# Shaping an antibody interface against a DUF2442 protein

How can one antibody complement a surface that is charged, polar and hydrophobic within a short span? The target here, a DUF2442 domain-containing protein from Bacteroidota, presents strands that mix isoleucine and leucine with lysines and acidic residues, along with loops bearing asparagine and glycine. Covering hydrophobic groups is generally favorable, but polar groups stripped of water need new partners.

Target sequence: MNTLKNKKTDIRAKDPIDILVFEKGLRIKKVIIDKELDLIGVILNNGKILESKISHYPKLKNAPEQELEKWQLISKGIGITWENLDEDLSVKGFIHTVAINEMLEHLQSSTNLGRATV

Starting antibody variable domains: VH: QVQLQQSGPRLVRPSQTLSLTCAISGDSISNLSVQWSWIRQSPSRGLEWLGRTSYASEWDNDYAVSVKSRITVNPDTSRNQFTLQLNSVTPEDTALYYCARFEGGSLPQEEDIVYWGQGTLVTVSS VL: QSALTQPASVSGSPGQSITISCTGTSSDKVEIILVSWYQQHPDKAPKVLLYEVSKRPSGVSSRFSGSKSGNTASLTISGLQAEDQADYHCSSLSKDKGTVFGGGTKLTVL

In silico complex, binder last:
């Protein structure tokens, strides 16, 4: 994970996710793991939940749930590390992955807006 | 030791605004690890979360869909307190109102802790 | 109406085990993983018994345990005691609805 340089430059056209993380203070508060559901999620310090699939992360994909639960927060929630699995995820990278996967699911779905089955 | 002390009127007339205050001791309202919530309880609907405020570099609010058009939760950093305002109340808003402090751990072994205010019974009646 | 469904009441005799269910929707996977259980005695605020389905805070008796299966979480109270007579609420965090509560379950100890 390397979502932040040594310092921010004084450039007015900044990355919106960097603004959320480094100016607005968005942080990961807790990580949620459920391997049966193929679920990795984060609860952010603003109460929002983001979720993705464990299978999207090669180093997490085949780990037993016991090892997946050994996560630790980096820098008070700028990232997550699993030292036992040699894997790090940043809050910026996680937001980006969730956004891309939601867009891809929308584009690949045969269901148009407003036509969903429950 | 964290304590939440509630204050506000017990009787509000229909169509008026219900206002309650939750004063915090033993913690700062600007604590990045916590969310400050209002919850109410009635015999017909049980416990019902109304909304919360939380601080990162700015205040962020989230409200239950059922009250979103009528509710505001306001932090007051100078007094270390937060308020509930619920506009245009009806008798169905009669309930026991609680403020609460939701704390989640930053490590996998840390406990989720919830501190509750003492509760304020608010009756909405003409 | 609550997003989480609980039975309205359960009863048991001292020494028995009882189970209270909390059923969510199948469309929100996070909702069941984040279930918390609260005990509420008359005229008191709720007190947390369990969080994240089965995790027990310090000071809560090991007689309280939790599990999940599918979209249902369960609270089990073993070795039932008179002081367990109370209301029990399940709660969770929904992606679309914020914090949600079940309708509550009144436990009567016979």

Residues are numbered sequentially along each chain, without an antibody numbering scheme. All structures and outcomes are computed rather than measured, each effect reflecting how a structure prediction model rates the interface. Every round is compared with the template, the best design so far.

## The heavy-chain loops at the target's helices and loops

Round 1 makes the heavy-chain change A56R in CDR-H2, where alanine rests against target G25. The change is predicted to be tolerated, with no clear gain, and the template stays. Arginine hydrogen-bonds to the backbone of target K24 and lies against N45 and N46. The cost of ordering a long, flexible side chain may offset these contacts.

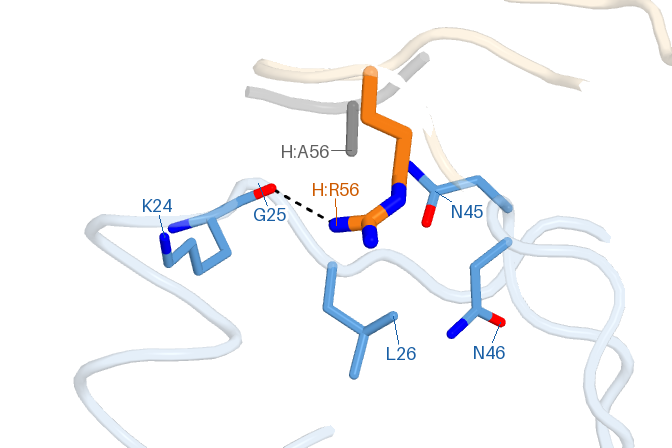
Heavy-chain A56R near target K24, G25, N45 and N46, with the old side chain gray, the new one orange and target residues blue. Dashes in these pictures mark polar contacts in a single prediction; the text counts only contacts that most of the models share.

Round 2 tests heavy-chain P108I in CDR-H3, replacing a proline that sits against target W71. The modelled interaction gets weaker, so proline stays. The variant cannot be placed reliably on the target, leaving its contacts unknown. Isoleucine is also hydrophobic, so the loss may reflect proline's compact shape or its restraint of the loop backbone.

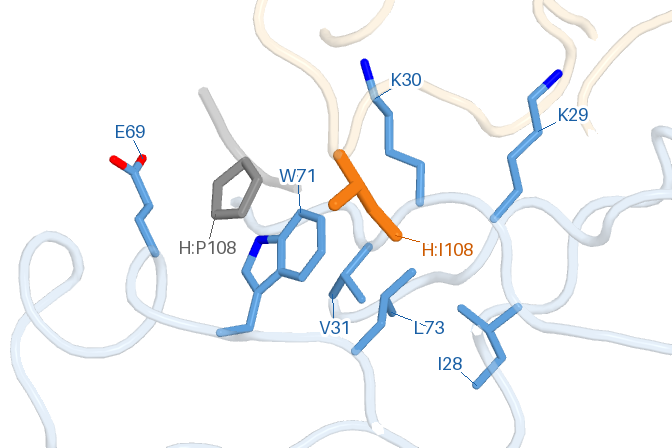
Heavy-chain P108I, overlaid on the template's pose, with target residues including K29, E69, W71 and L73.

In round 3, heavy-chain S57Y replaces a CDR-H2 serine that touches target K24 and hydrogen-bonds to the backbone of E23 and K24, at the end of a helix. This variant is less likely to bind, by the model, and is set aside. Its position on the target is uncertain. Tyrosine may be too long to bring its hydroxyl to the same backbone groups.

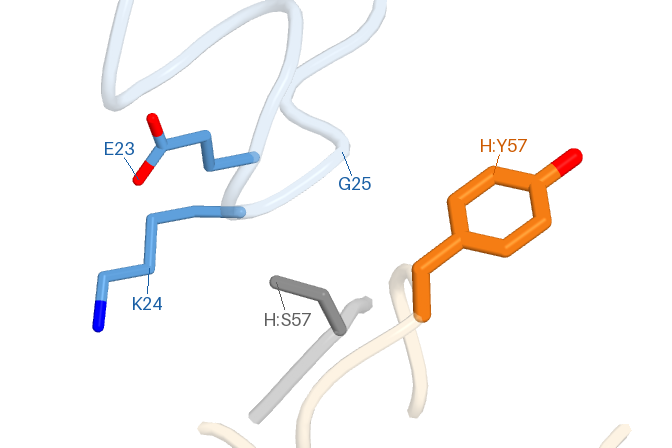
Heavy-chain S57Y beside target E23, K24 and G25.

Round 4 returns to the proline against target W71 with heavy-chain P108F. The result is a predicted loss, and the template is unchanged. Although two aromatic rings could stack in principle, no dependable arrangement emerges. With both an aliphatic and an aromatic replacement disfavored, proline's geometry probably matters more than added hydrophobic area.

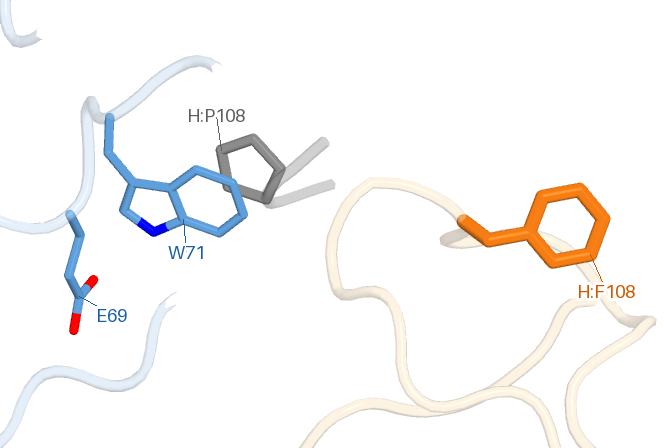
Heavy-chain P108F, overlaid on the template's pose, near target E69 and W71.

Round 5 combines heavy-chain S33M + A56Y. The serine, in CDR-H1, hydrogen-bonds through its own backbone to target K29, while the alanine touches target G25. The pair is predicted to be damaging and is dropped. The modelled complex is too uncertain to explain why. Either larger residue could crowd the interface, although the tolerance of arginine argues against a simple size limit at position 56.

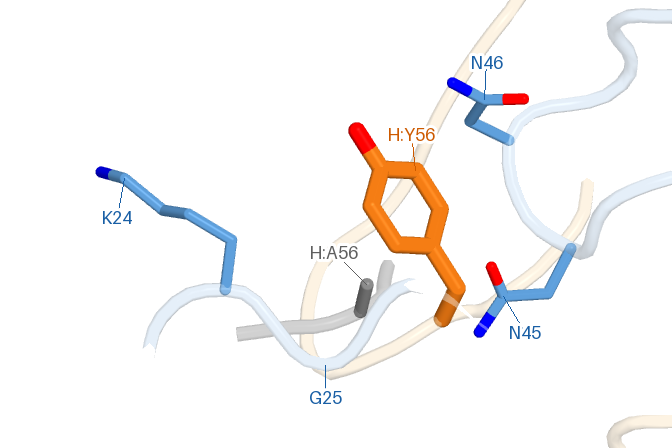
Heavy-chain A56Y with target K24, G25, N45 and N46.

Round 6 introduces heavy-chain R52I, where the CDR-H2 arginine lies against target G47. The modelled interaction weakens, and arginine is retained. No trustworthy contacts can be read for isoleucine. A shorter, branched hydrocarbon plausibly lacks the reach and hydrogen-bonding ability suited to the accessible backbone around a glycine.

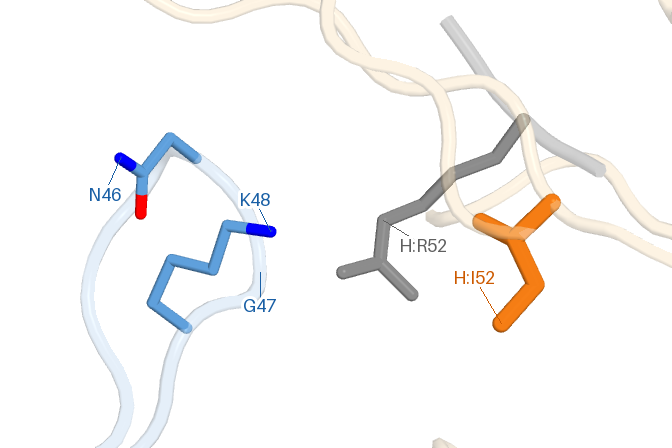
Heavy-chain R52I beside target N46, G47 and K48.

## CDR-H3 and the target's strands

Round 7 pairs heavy-chain S33G + G104Y. The serine makes its backbone hydrogen bond to target K29, which the CDR-H3 glycine only grazes. The modelled interaction gets much stronger, and this variant becomes the template.

The tyrosine now lies against target I43, while the new glycine just brushes N45. Light-chain K29 picks up target L39, and light-chain I33 loses target L37. Covering an isoleucine with an aromatic ring is a likely source of the gain, but the contributions of the two changes cannot be separated.

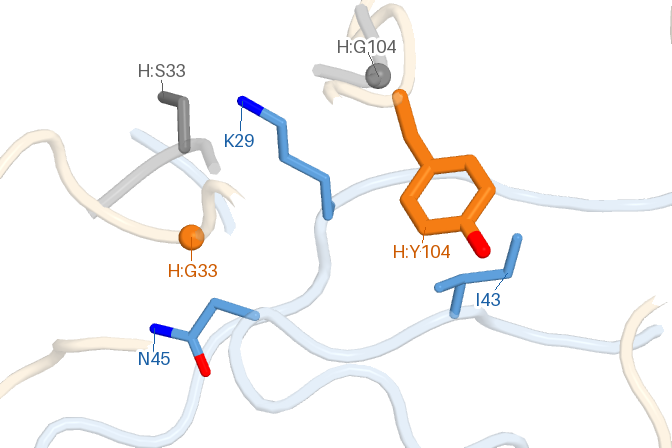
Heavy-chain S33G + G104Y with target K29, I43 and N45.

Round 8 makes heavy-chain S106R, at a CDR-H3 serine that contacts target K29. A large predicted loss follows, so serine remains. The model finds no convincing placement for the variant. Arginine would bring bulk and positive charge close to a lysine, making crowding and repulsion both reasonable explanations.

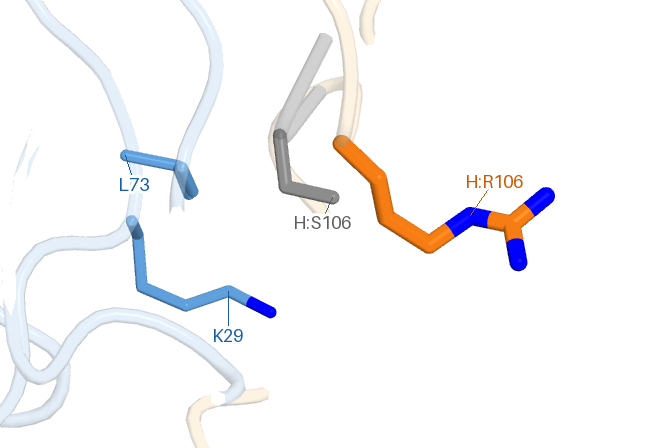
Heavy-chain S106R near target K29 and L73.

Round 9 tests heavy-chain D60T + Y104D. The CDR-H2 aspartate rests on target N46, and the tyrosine on target I43. The variant is far less likely to bind, by the model, and neither change is kept. Threonine scarcely reaches N46, while the new aspartate forms a salt bridge with target K29 in place of the I43 contact. An ion pair apparently cannot repay the packing lost across these two positions.

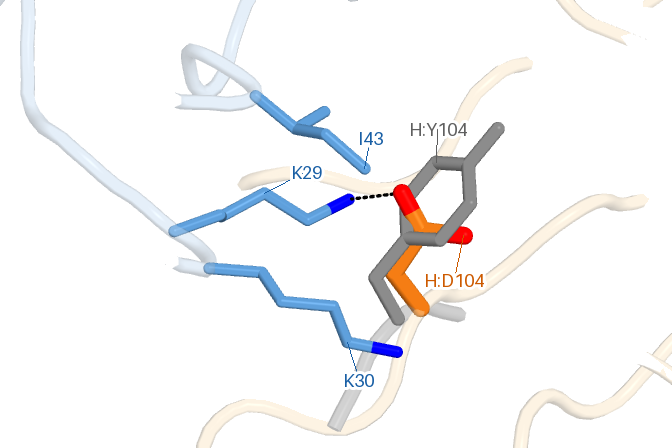
Heavy-chain Y104D with target K29, K30 and I43.

## CDR-H2 and the target's backbone

In round 10, heavy-chain E58D shortens a glutamate that lies along target K24 and forms a salt bridge with it. The modelled interaction is essentially unchanged, and the template keeps glutamate. Aspartate preserves the salt bridge without the packing, suggesting that the extra methylene contributes little.

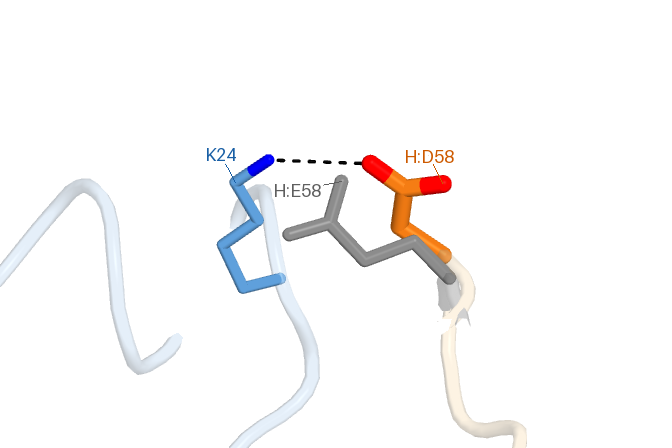
Heavy-chain E58D beside target K24.

Round 11 combines heavy-chain S54Q + A56S. In this template both residues make only glancing contact, serine with target N45 and N46, and alanine with target K24, G25 and N45. The combination is predicted to be damaging and is not carried forward.

The new glutamine hydrogen-bonds to the backbone of target N45, while heavy-chain Q35 loses its own bond to that backbone. The new serine remains peripheral. One hydrogen bond may simply have displaced a better one, a cost not recovered by added contacts from heavy-chain Y104 to target K30 and light-chain I33 to target L37.

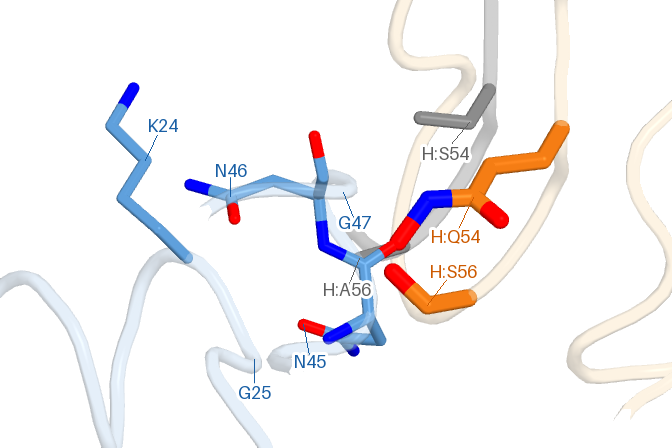
Heavy-chain S54Q + A56S with target K24, G25, N45, N46 and G47.

Round 12 introduces heavy-chain S57H. Here the serine touches target K24 and hydrogen-bonds to the backbone of E23 and G25. The change is predicted to be advantageous and joins the template. Histidine bonds to the backbone of target F22 and E23 and lies across E23, K24 and G25, while light-chain L34 gains contact with target I49. Shorter than tyrosine, and with polar atoms in the ring itself, histidine seems able to cap the helix end while covering more surface.

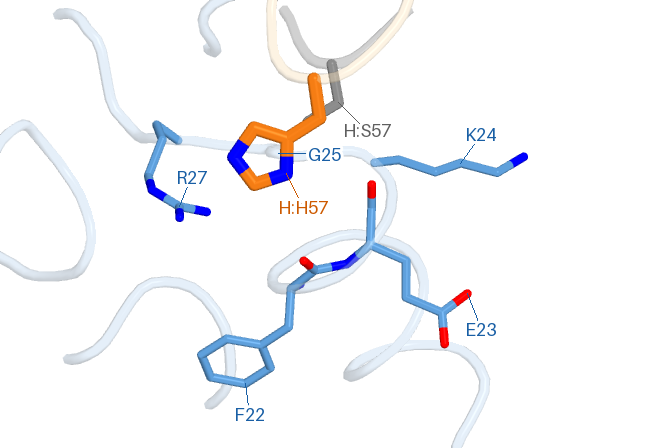
Heavy-chain S57H with target F22, E23, K24, G25 and R27.

## The strand surface shared by both chains

Round 13 makes light-chain V30G + K95R. The CDR-L1 valine contacts target I49 and E51, and the CDR-L3 lysine lies against E51 in a salt bridge. The modelled interaction gets much weaker, and the template stands.

Arginine keeps the salt bridge but not the packing, and glycine has no consistent contact. The effects reach the heavy chain, where Q35 loses its bond to target N45, A56 leaves target G25, and D60 replaces D62 as the partner of target K48. Removing valine may unsettle the whole fit, though arginine could share responsibility.

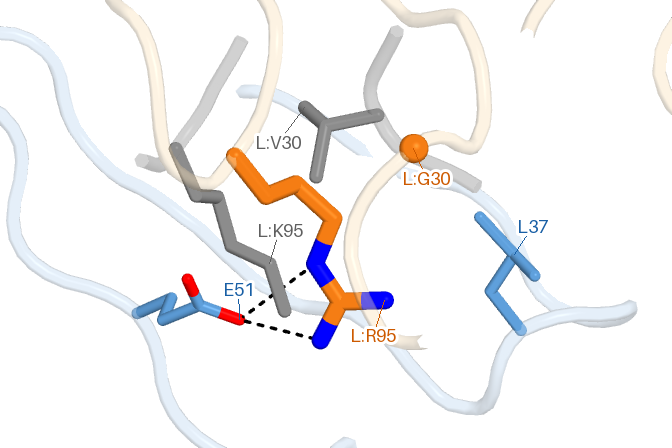
Light-chain V30G + K95R near target L37 and E51, with the template overlaid on the variant's pose.

Round 14 tests heavy-chain Y104F, removing the hydroxyl from a ring that rests on target K29 and I43. This gives a predicted gain, and phenylalanine enters the template. The ring touches the same residues, so the contacts alone do not explain the difference. Perhaps the hydroxyl is partly shielded from water without finding a good partner.

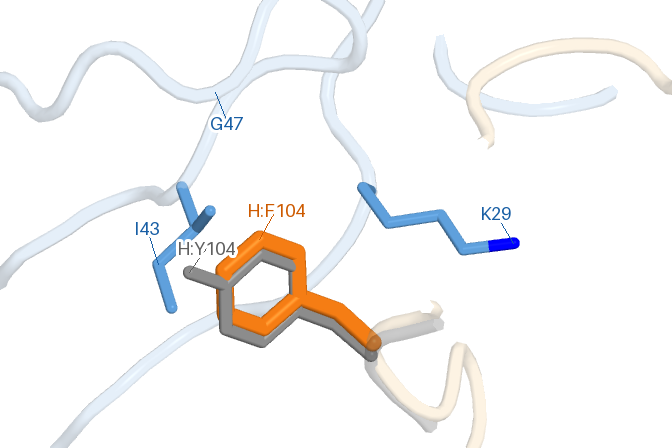
Heavy-chain Y104F with target K29, I43 and G47.

Round 15 combines heavy-chain F104I + light-chain V30G. Phenylalanine covers target K29 and I43, and valine now touches target L39, I49 and E51. The pair is predicted to be severely damaging and is discarded.

Isoleucine retains target I43 but trades K29 for K30, while glycine offers only a hydrogen bond from its backbone to E51. Light-chain K55 also ends up near the like charge of target K30. Both variants containing light-chain V30G suffer large predicted losses, which suggests that the valine matters, although neither isolates it.

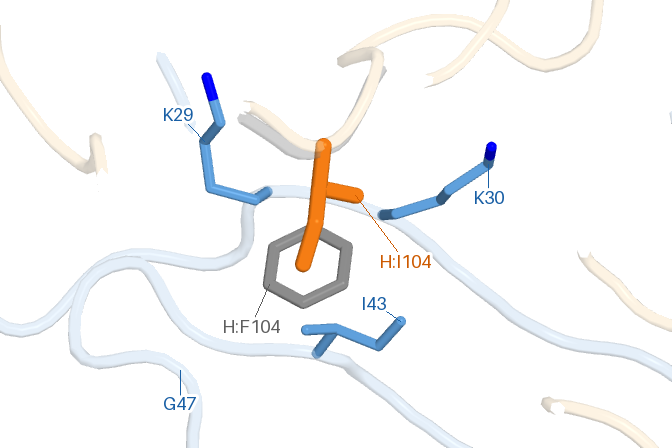
Heavy-chain F104I with target K29, K30, I43 and G47.

## CDR-H1 and the asparagine loop

Round 16 makes heavy-chain Q35S. The glutamine hydrogen-bonds to the backbone of target N45 and fits against N46 and G47. The variant is much less likely to bind, by the model, so glutamine stays. Serine makes no lasting contact, and heavy-chain F104 and S106 both lose their packing against target K29. Serine is probably too short to reach the loop, and the glutamine may also help to position CDR-H3.

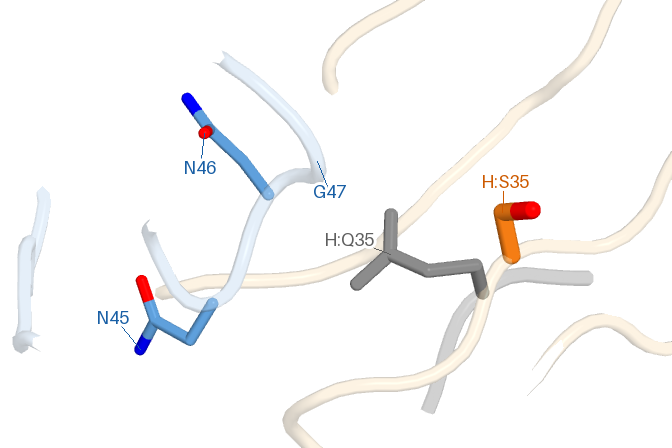
Heavy-chain Q35S beside target N45, N46 and G47.

## The whole interface

The best design of the series is the template from round 14. It carries heavy-chain S33G + S57H + G104F with an unchanged light chain, and its modelled interaction is much stronger than that of the start, with a confidently predicted interface.

Final sequences: VH: QVQLQQSGPRLVRPSQTLSLTCAISGDSISNLGVQWSWIRQSPSRGLEWLGRTSYAHEWDNDYAVSVKSRITVNPDTSRNQFTLQLNSVTPEDTALYYCARFEFGSLPQEEDIVYWGQGTLVTVSS VL: QSALTQPASVSGSPGQSITISCTGTSSDKVEIILVSWYQQHPDKAPKVLLYEVSKRPSGVSSRFSGSKSGNTASLTISGLQAEDQADYHCSSLSKDKGTVFGGGTKLTVL

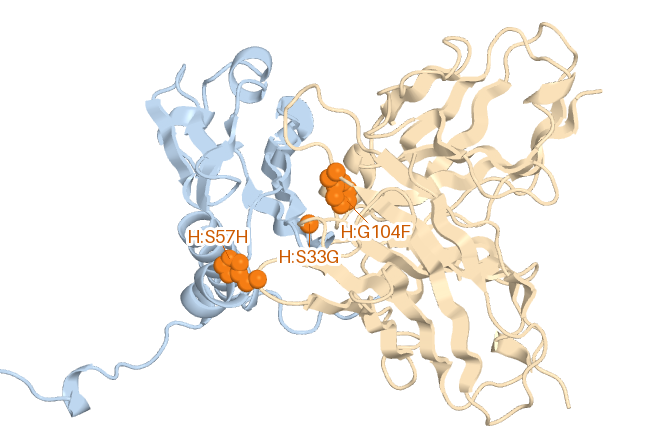
The final complex, with the target pale blue, the antibody pale orange and side chains that differ from the start as orange spheres.

On the target's strands, the predictions favor hydrophobic cover. Phenylalanine is the preferred residue tried at heavy-chain 104, over target I43 and K29, in designs that also have glycine at heavy-chain 33. Light-chain V30 appears worth keeping against target L39, I49 and E51. Light-chain I33 and L34 extend this surface to target I32, although neither is varied.

At the loops and helix end, the predictions favor polar side chains that reach the target's backbone: heavy-chain Q35 for N45, heavy-chain R52 for N46, and heavy-chain H57 for F22 and E23. Either acidic residue serves at heavy-chain 58, opposite target K24. Salt bridges to target K30, D34 and K48 complete the modelled interface but are not tested directly.

The predictions argue against shortening heavy-chain Q35, replacing heavy-chain R52 with isoleucine, or exchanging heavy-chain P108 for a larger hydrophobic residue. They also disfavor tyrosine at heavy-chain 57 and arginine at heavy-chain 106, beside target K29. On this surface, variants that add a hydrogen bond or salt bridge while giving up established contacts tend to end in a predicted loss.